Scientist: A cysteine sits beside a leucine at the end of the first helix of our target, a TubC N-terminal docking domain-containing protein from Comamonadaceae.

The target sequence is: MTPEAILADLILCGIEPSVTPDKTGIVVPAGKLTEAQRAAVLGHKPALIACILESARVTALLLEAAMRRCDERPDSDKARQDMREEILGTPPHLRPDLLDYFLSDPGSLK

The starting nanobody is: QLQLVESGGGLVQAGGSLRLSCTASGSSHQAGWFRQGPGKEREFVASIALANVIPYYADSVKGRFTISRDNAKNTLYLQMNSLKSEDTAVYYCAATEFMGLFKWNSHWGKGTRVTVSS

In silico complex, binder last:
């Protein structure tokens, strides 16, 4: 299974993995994984870490793009915070699609 | 609440095909299929993102199953080809609903049975 498929599995099950600050480990909630999910995470650990870190990079770009759009409009501080929170609430593996959305079609941002 | 209704399950001979459908009451950011065989844990089958950009598959179904989505109809499909007895399971549709702020919720259908006889 690809690391993206592993993430999709976990996210659809309400499980959000993260990477340790030293970038060598994966943190998952104790007791929340099935045997198959645990095996997939352990068996693909380096690739899954890389996938999660790439999602973090995309998230930074997405936040920057969204805040730049807020700067172009007289949006309130609350509207900016709501946008930031909405982005961070998007599953990490879906954030590249959302970034493309923000960058490609202004009509979708009404 | 986002509601998901699966259909298309049934009895089929090994080597046959079935197409599952899941109709949603609204749009979602990610949707997918899971299955639970007799005496087994629920396992991931396939998923697809909002933009229908990249589908993801479990290794056991890759090359045999195809996930697709019709956004105009809020319907998710699973085309299952070259079915094996090991594919016998209750198939569940799942979706995440982006509700803004810190909230995304996972929703599940009631399942549709697929039985593959040899």
């Amino acid at each position: 299974m690809t690391p993206e498929a592993i993430l999709a599995d976990l996210i659809l099950c309400g499980i959000e993995p993260s990477v340790t600050p030293d970038k060598t480990g994966i943190v998952v909630p104790a007791g929340k994984l099935t045997e198959a999910q645990r095996a997939a995470v352990l068996g693909h650990k380096p690739a899954l870490i890389a996938c999660i870190l790439e999602s973090a990079r995309v998230t930074a770009l997405l936040l920057e793009a969204a805040m730049r759009r807020c700067d172009e409009r007289p949006d309130s501080d609350k509207a900016r915070q709501d946008m930031r929170e909405e982005i961070l609430g998007t599953p990490p593996h879906l954030r590249p699609d959302l970034l493309d959305y923000f960058l490609s079609d202004p009509g979708s941002l009404k | 609440q986002l509601q998901l209704v699966e259909s298309g399950g049934g009895l089929v001979q090994a080597g046959g095909s079935l197409r599952l459908s899941c109709t949603a009451s609204g749009s979602s950011h990610q949707a997918g299929w899971f299955r639970q065989g007799p005496g087994k844990e629920r396992e991931f089958v396939a998923s697809i993102a909002l933009a229908n950009v990249i589908p993801y598959y479990a290794d056991s179904v890759k090359g045999r199953f195809t996930i697709s989505r019709d956004n105009a109809k809020n319907t998710l499909y699973l085309q299952m080809n070259s079915l094996k007895s090991e594919d016998t399971a209750v198939y569940y549709c799942a979706a995440t609903e982006f509700m803004g702020l810190f909230k995304w919720n996972s929703h599940w259908g009631k399942g549709t049975r697929v039985t593959v006889s040899s």

Numbering runs sequentially along each chain, without an antibody scheme. How should I take the results?

Colleague: Every structure and outcome here is computed, so treat them as plausible but untested.

Scientist: What does S47L+A49R+T96Y do to the nanobody?

Colleague: The start has no reliable placement on the target, so its contacts are unknown. This design is predicted to bind more weakly. It cannot be placed reliably either, which leaves the loss unexplained. The start remains our template, the best design so far.

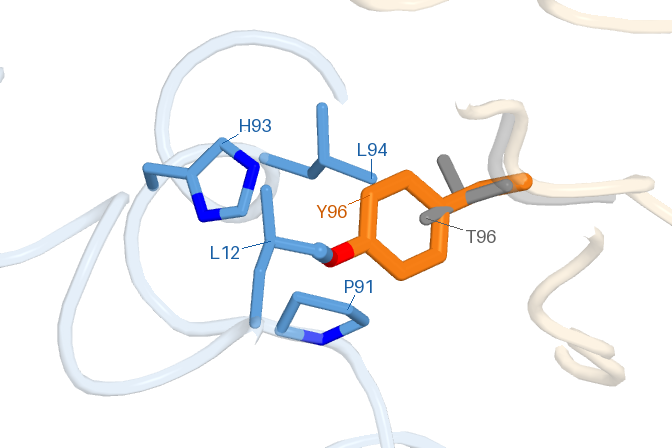
T96Y near target Leu12, Pro91, His93 and Leu94 (blue), with the old binder overlaid on the new pose, the old side chain gray and the new one orange. These views use one predicted model apiece and draw its polar contacts as dashes; the text counts only contacts that most of the models share.

Scientist: And A94F+L101Y+S106T, again at positions without known partners?

Colleague: It comes out behind in the prediction. Its position is also uncertain, so no contact can account for that.

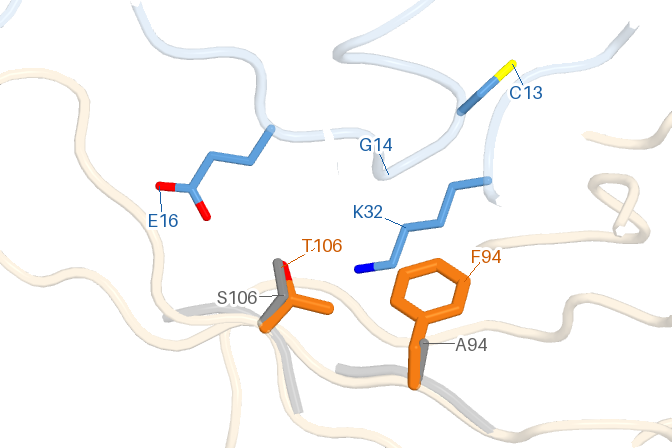
S106T and A94F near target Cys13, Gly14, Glu16 and Lys32, with the old binder overlaid on the new pose.

Scientist: What about V53G+L101G+W104Y, from that same unplaced start?

Colleague: It is a better predicted binder and becomes the template. A defined pose appears, with binder Tyr104 lying against target Gly89 and hydrogen-bonding to the backbone of Leu88 and Thr90. Neither new glycine makes a lasting contact. The tyrosine may suit that exposed backbone, or the glycines may remove obstructing bulk, but their contributions cannot be separated.

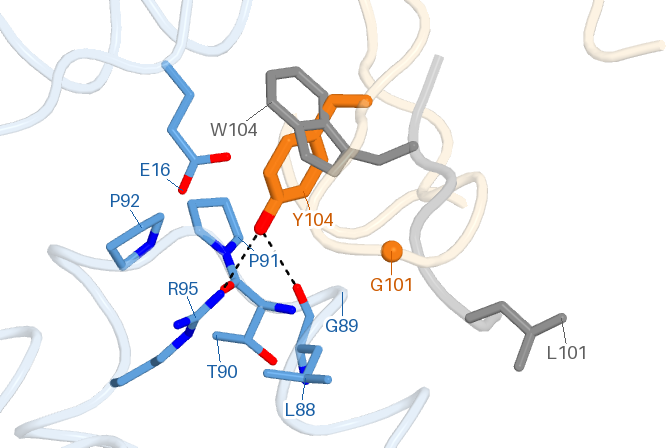
W104Y and L101G near target Glu16, Leu88 through Pro92 and Arg95, with the old binder overlaid on the new pose.

Scientist: What does H29T+Q30Y+F98Y replace?

Colleague: Binder His29 hydrogen-bonds to the backbone of target Gly89 and touches Thr90. Binder Gln30 meets target Ala8, Leu12 and Pro91, while binder Phe98 covers target Glu85, Leu88 and Gly89. The design is disfavored by the calculation, and its pose becomes uncertain. Losing the histidine's bond or crowding position 30 could be responsible.

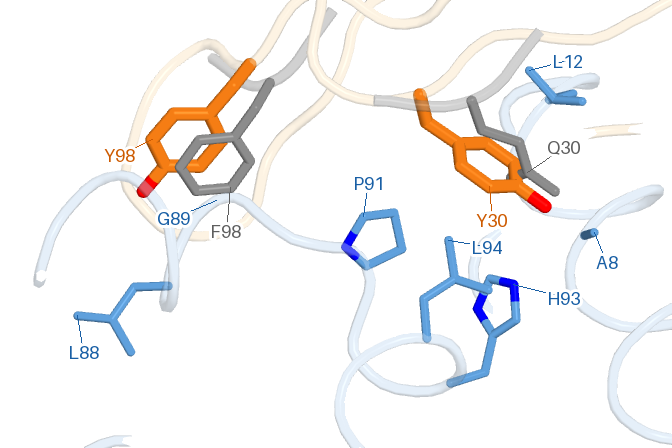
Q30Y and F98Y with target Ala8, Leu12, Leu88, Gly89 and Pro91.

Scientist: How does A94H+T96V+F98R fare?

Colleague: Binder Ala94 grazes target Leu12, binder Thr96 rests on target Ile11 and Leu12, and Phe98 sits as before. This is a far poorer predicted binder, with no dependable pose. Histidine may be too large at 94, though any of the substitutions could contribute.

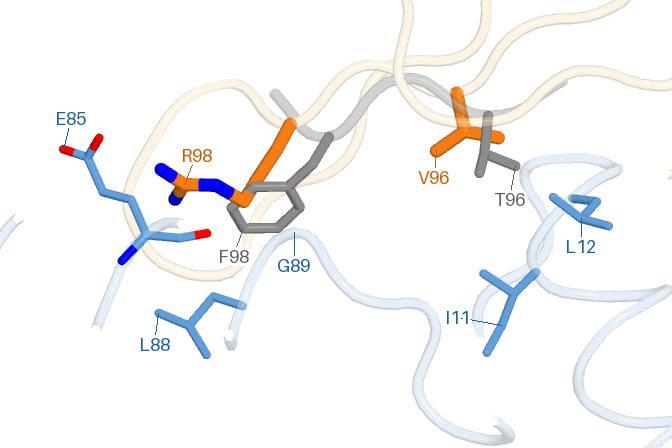
F98R and T96V with target Ile11, Leu12, Glu85, Leu88 and Gly89.

Scientist: And A51R alone?

Colleague: Binder Ala51 has no consistent partner. The design is predicted to bind far more tightly and becomes the template. Arg51 forms a salt bridge with target Glu86 and leans on Leu98, although binder Phe44 leaves target Ala8. Arginine probably supplies both reach and a charge that complements this acidic patch.

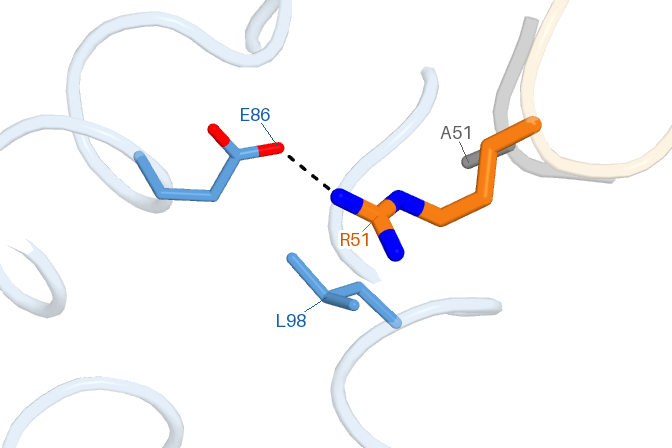
A51R with target Glu86 and Leu98.

Scientist: What happens with Y104R?

Colleague: Binder Tyr104 touches target Glu16, Gly89 and Pro91, and hydrogen-bonds to Arg95 and the backbone of Leu88 and Thr90. The substitution is predicted to be very damaging, leaving no trustworthy pose. In this template, arginine apparently cannot make up for the tyrosine's network.

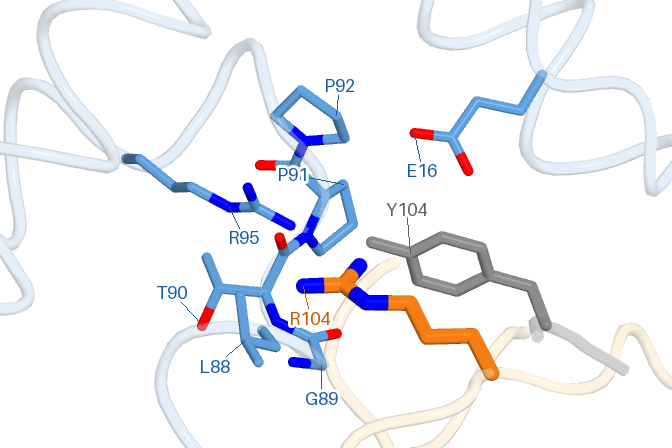
Y104R overlaid on the earlier pose, near target Glu16, Leu88 through Pro92 and Arg95.

Scientist: Suppose it comes as part of T96L+Y104R+S106T?

Colleague: Besides the tyrosine's contacts, that involves binder Thr96, against target Ile11, and binder Ser106, which touches target Cys13 and hydrogen-bonds to the backbone of Leu12 and Gly14. The design comes out far behind in the prediction. Its placement is unresolved, and the added substitutions evidently offer no rescue.

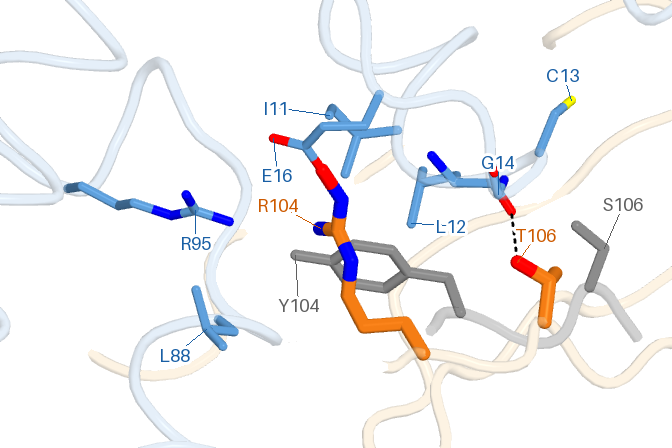
Y104R and S106T with target Ile11 through Gly14, Glu16, Leu88 and Arg95.

Scientist: And S106T by itself, replacing that backbone-bonded serine?

Colleague: It is predicted to bind much more weakly. Thr106 keeps the backbone bonds but rests on target Leu12 instead of Cys13. Binder Gln30 and Tyr104 lose hydrogen bonds to target His93 and Thr90 respectively, and binder Arg51 shifts its packing from target Leu98 to Glu86. The extra methyl group may nudge the whole interface out of register.

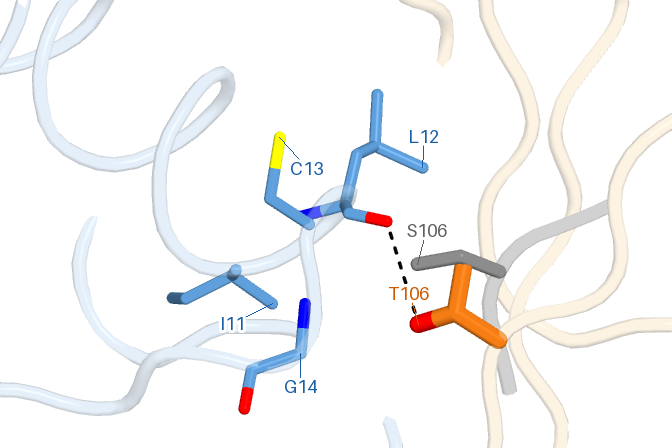
S106T with target Ile11, Leu12, Cys13 and Gly14.

Scientist: What about F98V?

Colleague: Binder Phe98 lies over target Leu88 and Gly89. The substitution is strongly disfavored by the calculation. Valine touches the same residues, but binder His29 loses its bond to target Gly89 and its contacts with Thr90 and Pro91. The short, branched side chain may fail to hold the neighboring loop in place.

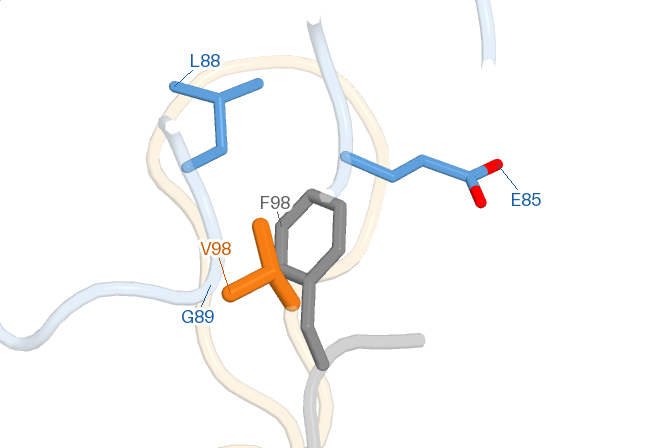
F98V with target Glu85, Leu88 and Gly89.

Scientist: How does A31S+G32S+F98H compare?

Colleague: It replaces the same phenylalanine, plus binder Ala31 and Gly32, which just brush target Leu12. It is a much poorer predicted binder, without a settled pose. Polar serines may sit badly beside leucine, but the histidine could matter as much.

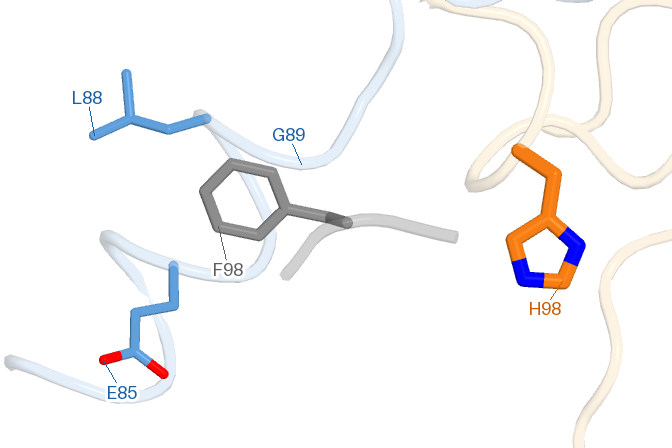
F98H overlaid on the earlier pose, near target Glu85, Leu88 and Gly89.

Scientist: What happens with F98R+F102G+Y104R?

Colleague: Binder Phe98 and Phe102 both touch target Leu88, and Tyr104 holds the network described earlier. The design comes out ahead in the prediction and becomes the template. Arg98 forms a salt bridge with target Glu86. Arg104 forms one with target Glu16 and lies on Gly89 and Pro91, despite the like charge of nearby Arg95. Gly102 only skims target Leu88 and Gly89. Binder Arg51 gains a salt bridge to target Asp97, binder Ser106 gains a bond to the backbone of target Ile11, and binder Tyr56 leaves target His93 and Leu94.

Since Y104R alone is predicted to be very damaging, context matters. Perhaps glycine gives the loop the room or flexibility to bring both arginines to acidic partners, but no design isolates that.

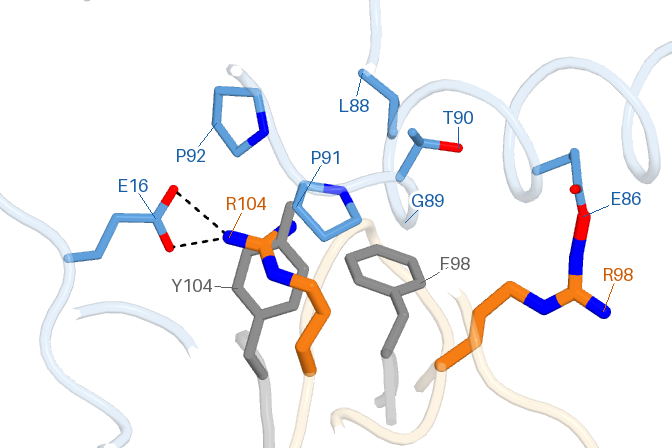
Y104R and F98R with target Glu16, Glu86 and Leu88 through Pro92.

Scientist: And Y56V?

Colleague: Binder Tyr56 rests against target Glu4 and Ala5. The design is predicted to bind far more weakly. Valine reaches only Ala5, and binder Phe44 moves from target Met1 to Ala8. Binder His29 loses touch with target Thr90, and binder Arg51 loses its salt bridge to target Asp97. The large ring probably braces the nanobody against the first helix.

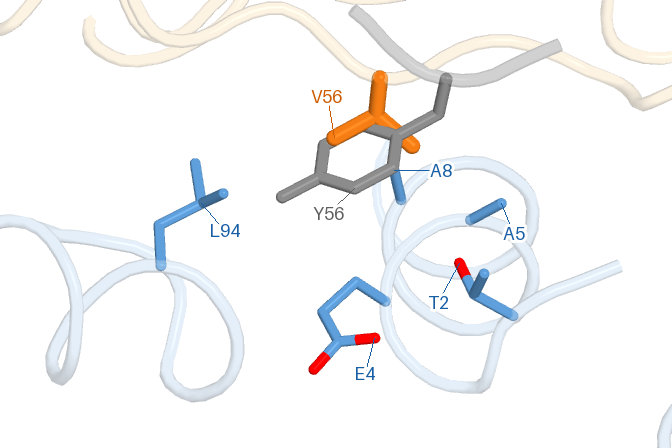
Y56V with target Thr2, Glu4, Ala5, Ala8 and Leu94.

Scientist: What does N52Q+I54L+A94D do?

Colleague: Binder Asn52 hydrogen-bonds to target Asp97, binder Ile54 has no regular partner, and binder Ala94 grazes target Leu12. The combination is predicted to be highly damaging, and the pose is no longer clear. A charge beside leucine could be costly, as could lengthening the side chain at 52.

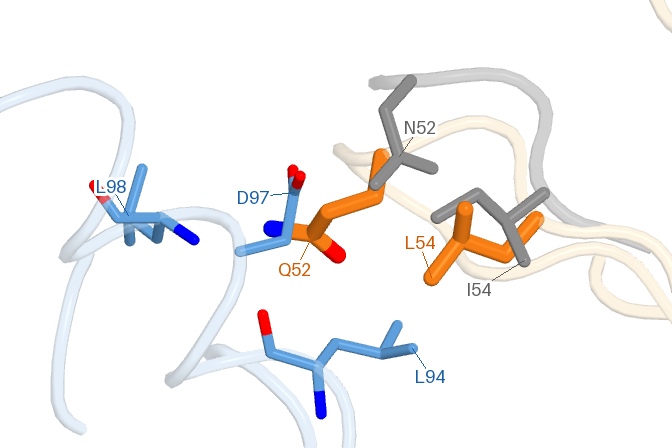
N52Q and I54L overlaid on the earlier pose, near target Leu94, Asp97 and Leu98.

Scientist: How about Q30I+R51W+R104I?

Colleague: Binder Gln30 touches target Leu12 and Pro91 and hydrogen-bonds to His93, while the arginines pair with target Asp97 and Glu16. This is a poorer predicted binder. Ile30 contacts target Ala8, Leu12 and Pro91, Trp51 keeps the packing against target Leu98 and Tyr101, and Ile104 hardly reaches Glu16. The polar links at these positions vanish, as do binder Ser106's bonds to target Ile11 and Gly14. Hydrophobic contact seems not to repay those losses.

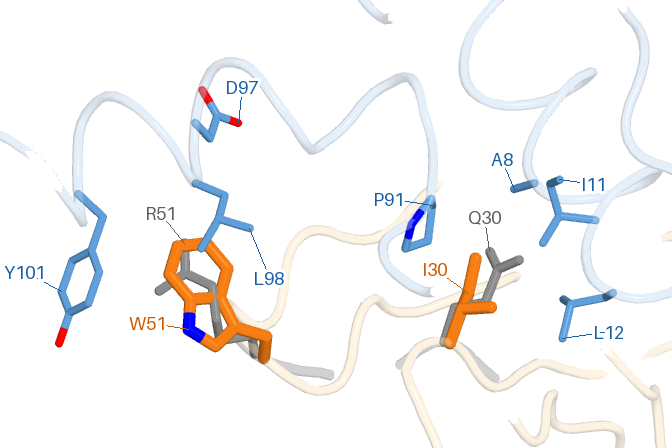
Q30I and R51W with target Ala8, Leu12, Pro91, Asp97, Leu98 and Tyr101.

Scientist: And N52R, at the asparagine bonded to target Asp97?

Colleague: It is disfavored by the calculation. Arg52 forms a salt bridge with Asp97, and binder Ile54 gains contact there too, so the contacts do not explain the result. Binder Arg51 already pairs with that aspartate, and another positive charge may be redundant.

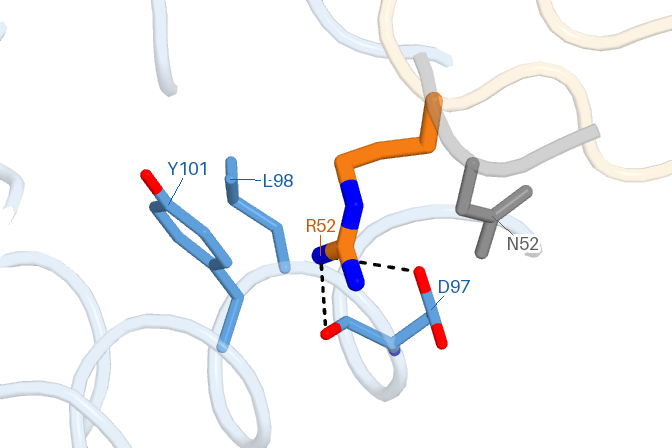
N52R with target Asp97, Leu98 and Tyr101.

Scientist: What about H29N+S47W+Y56K?

Colleague: Binder His29 lies along target Gly89 to Pro91, binder Ser47 lightly touches target Ala8 and Leu12, and binder Tyr56 meets target Glu4 and Ala5. The design comes out far behind in the prediction and cannot be placed with confidence. Tryptophan may crowd the helix, while the other substitutions may remove useful rings.

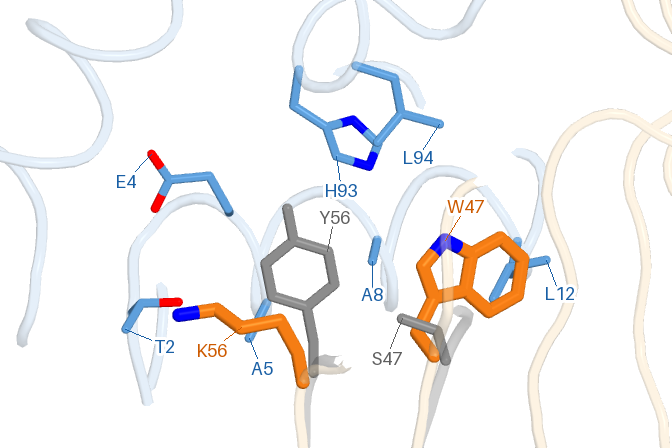
Y56K and S47W overlaid on the earlier pose, near target Glu4, Ala5, Ala8, Leu12, His93 and Leu94.

Scientist: Which design is best overall?

Colleague: The one carrying A51R+V53G+F98R+L101G+F102G+W104R. It is predicted to bind far more tightly than the start, with moderate confidence in the modelled interface.

Its sequence is: QLQLVESGGGLVQAGGSLRLSCTASGSSHQAGWFRQGPGKEREFVASIALRNGIPYYADSVKGRFTISRDNAKNTLYLQMNSLKSEDTAVYYCAATERMGGGKRNSHWGKGTRVTVSS

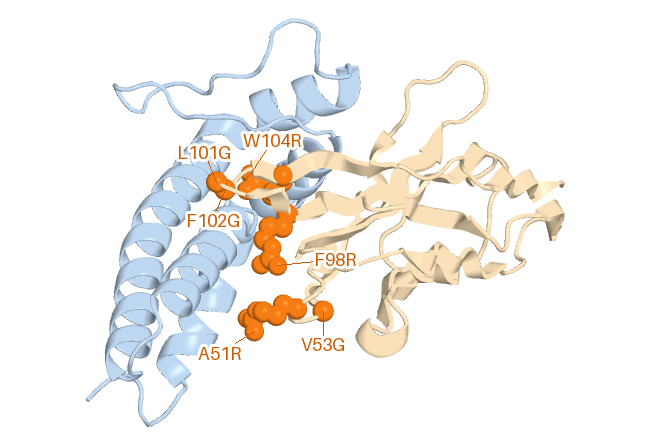
The final complex, with the target pale blue, the binder pale orange and side chains that differ from the start as orange spheres.

Scientist: So what does this target want from a binder?

Colleague: The predictions favor long, positive side chains that reach its acidic residues. Binder Arg51, beside target Asp97, Leu98 and Tyr101, has the clearest support. Binder Arg98 and Arg104 pair with target Glu86 and Glu16, but are favored only as a set with Gly102.

Along the target's first helix, the calculation prefers tyrosine to valine at binder position 56, and serine to threonine at 106, where a small residue bonds to the backbone. Binder Phe34, Thr96 and Trp108 together cover target Leu12 and Cys13, while binder His29 and Gln30 offer hydrogen bonds to target Gly89 and His93, though none of these is varied alone.

The predictions argue against trading the polar links for hydrophobic bulk, putting valine at 98, or adding arginine at 52. Combinations that place larger or charged side chains at binder positions 31, 32, 47 and 94, next to target Leu12, are also disfavored.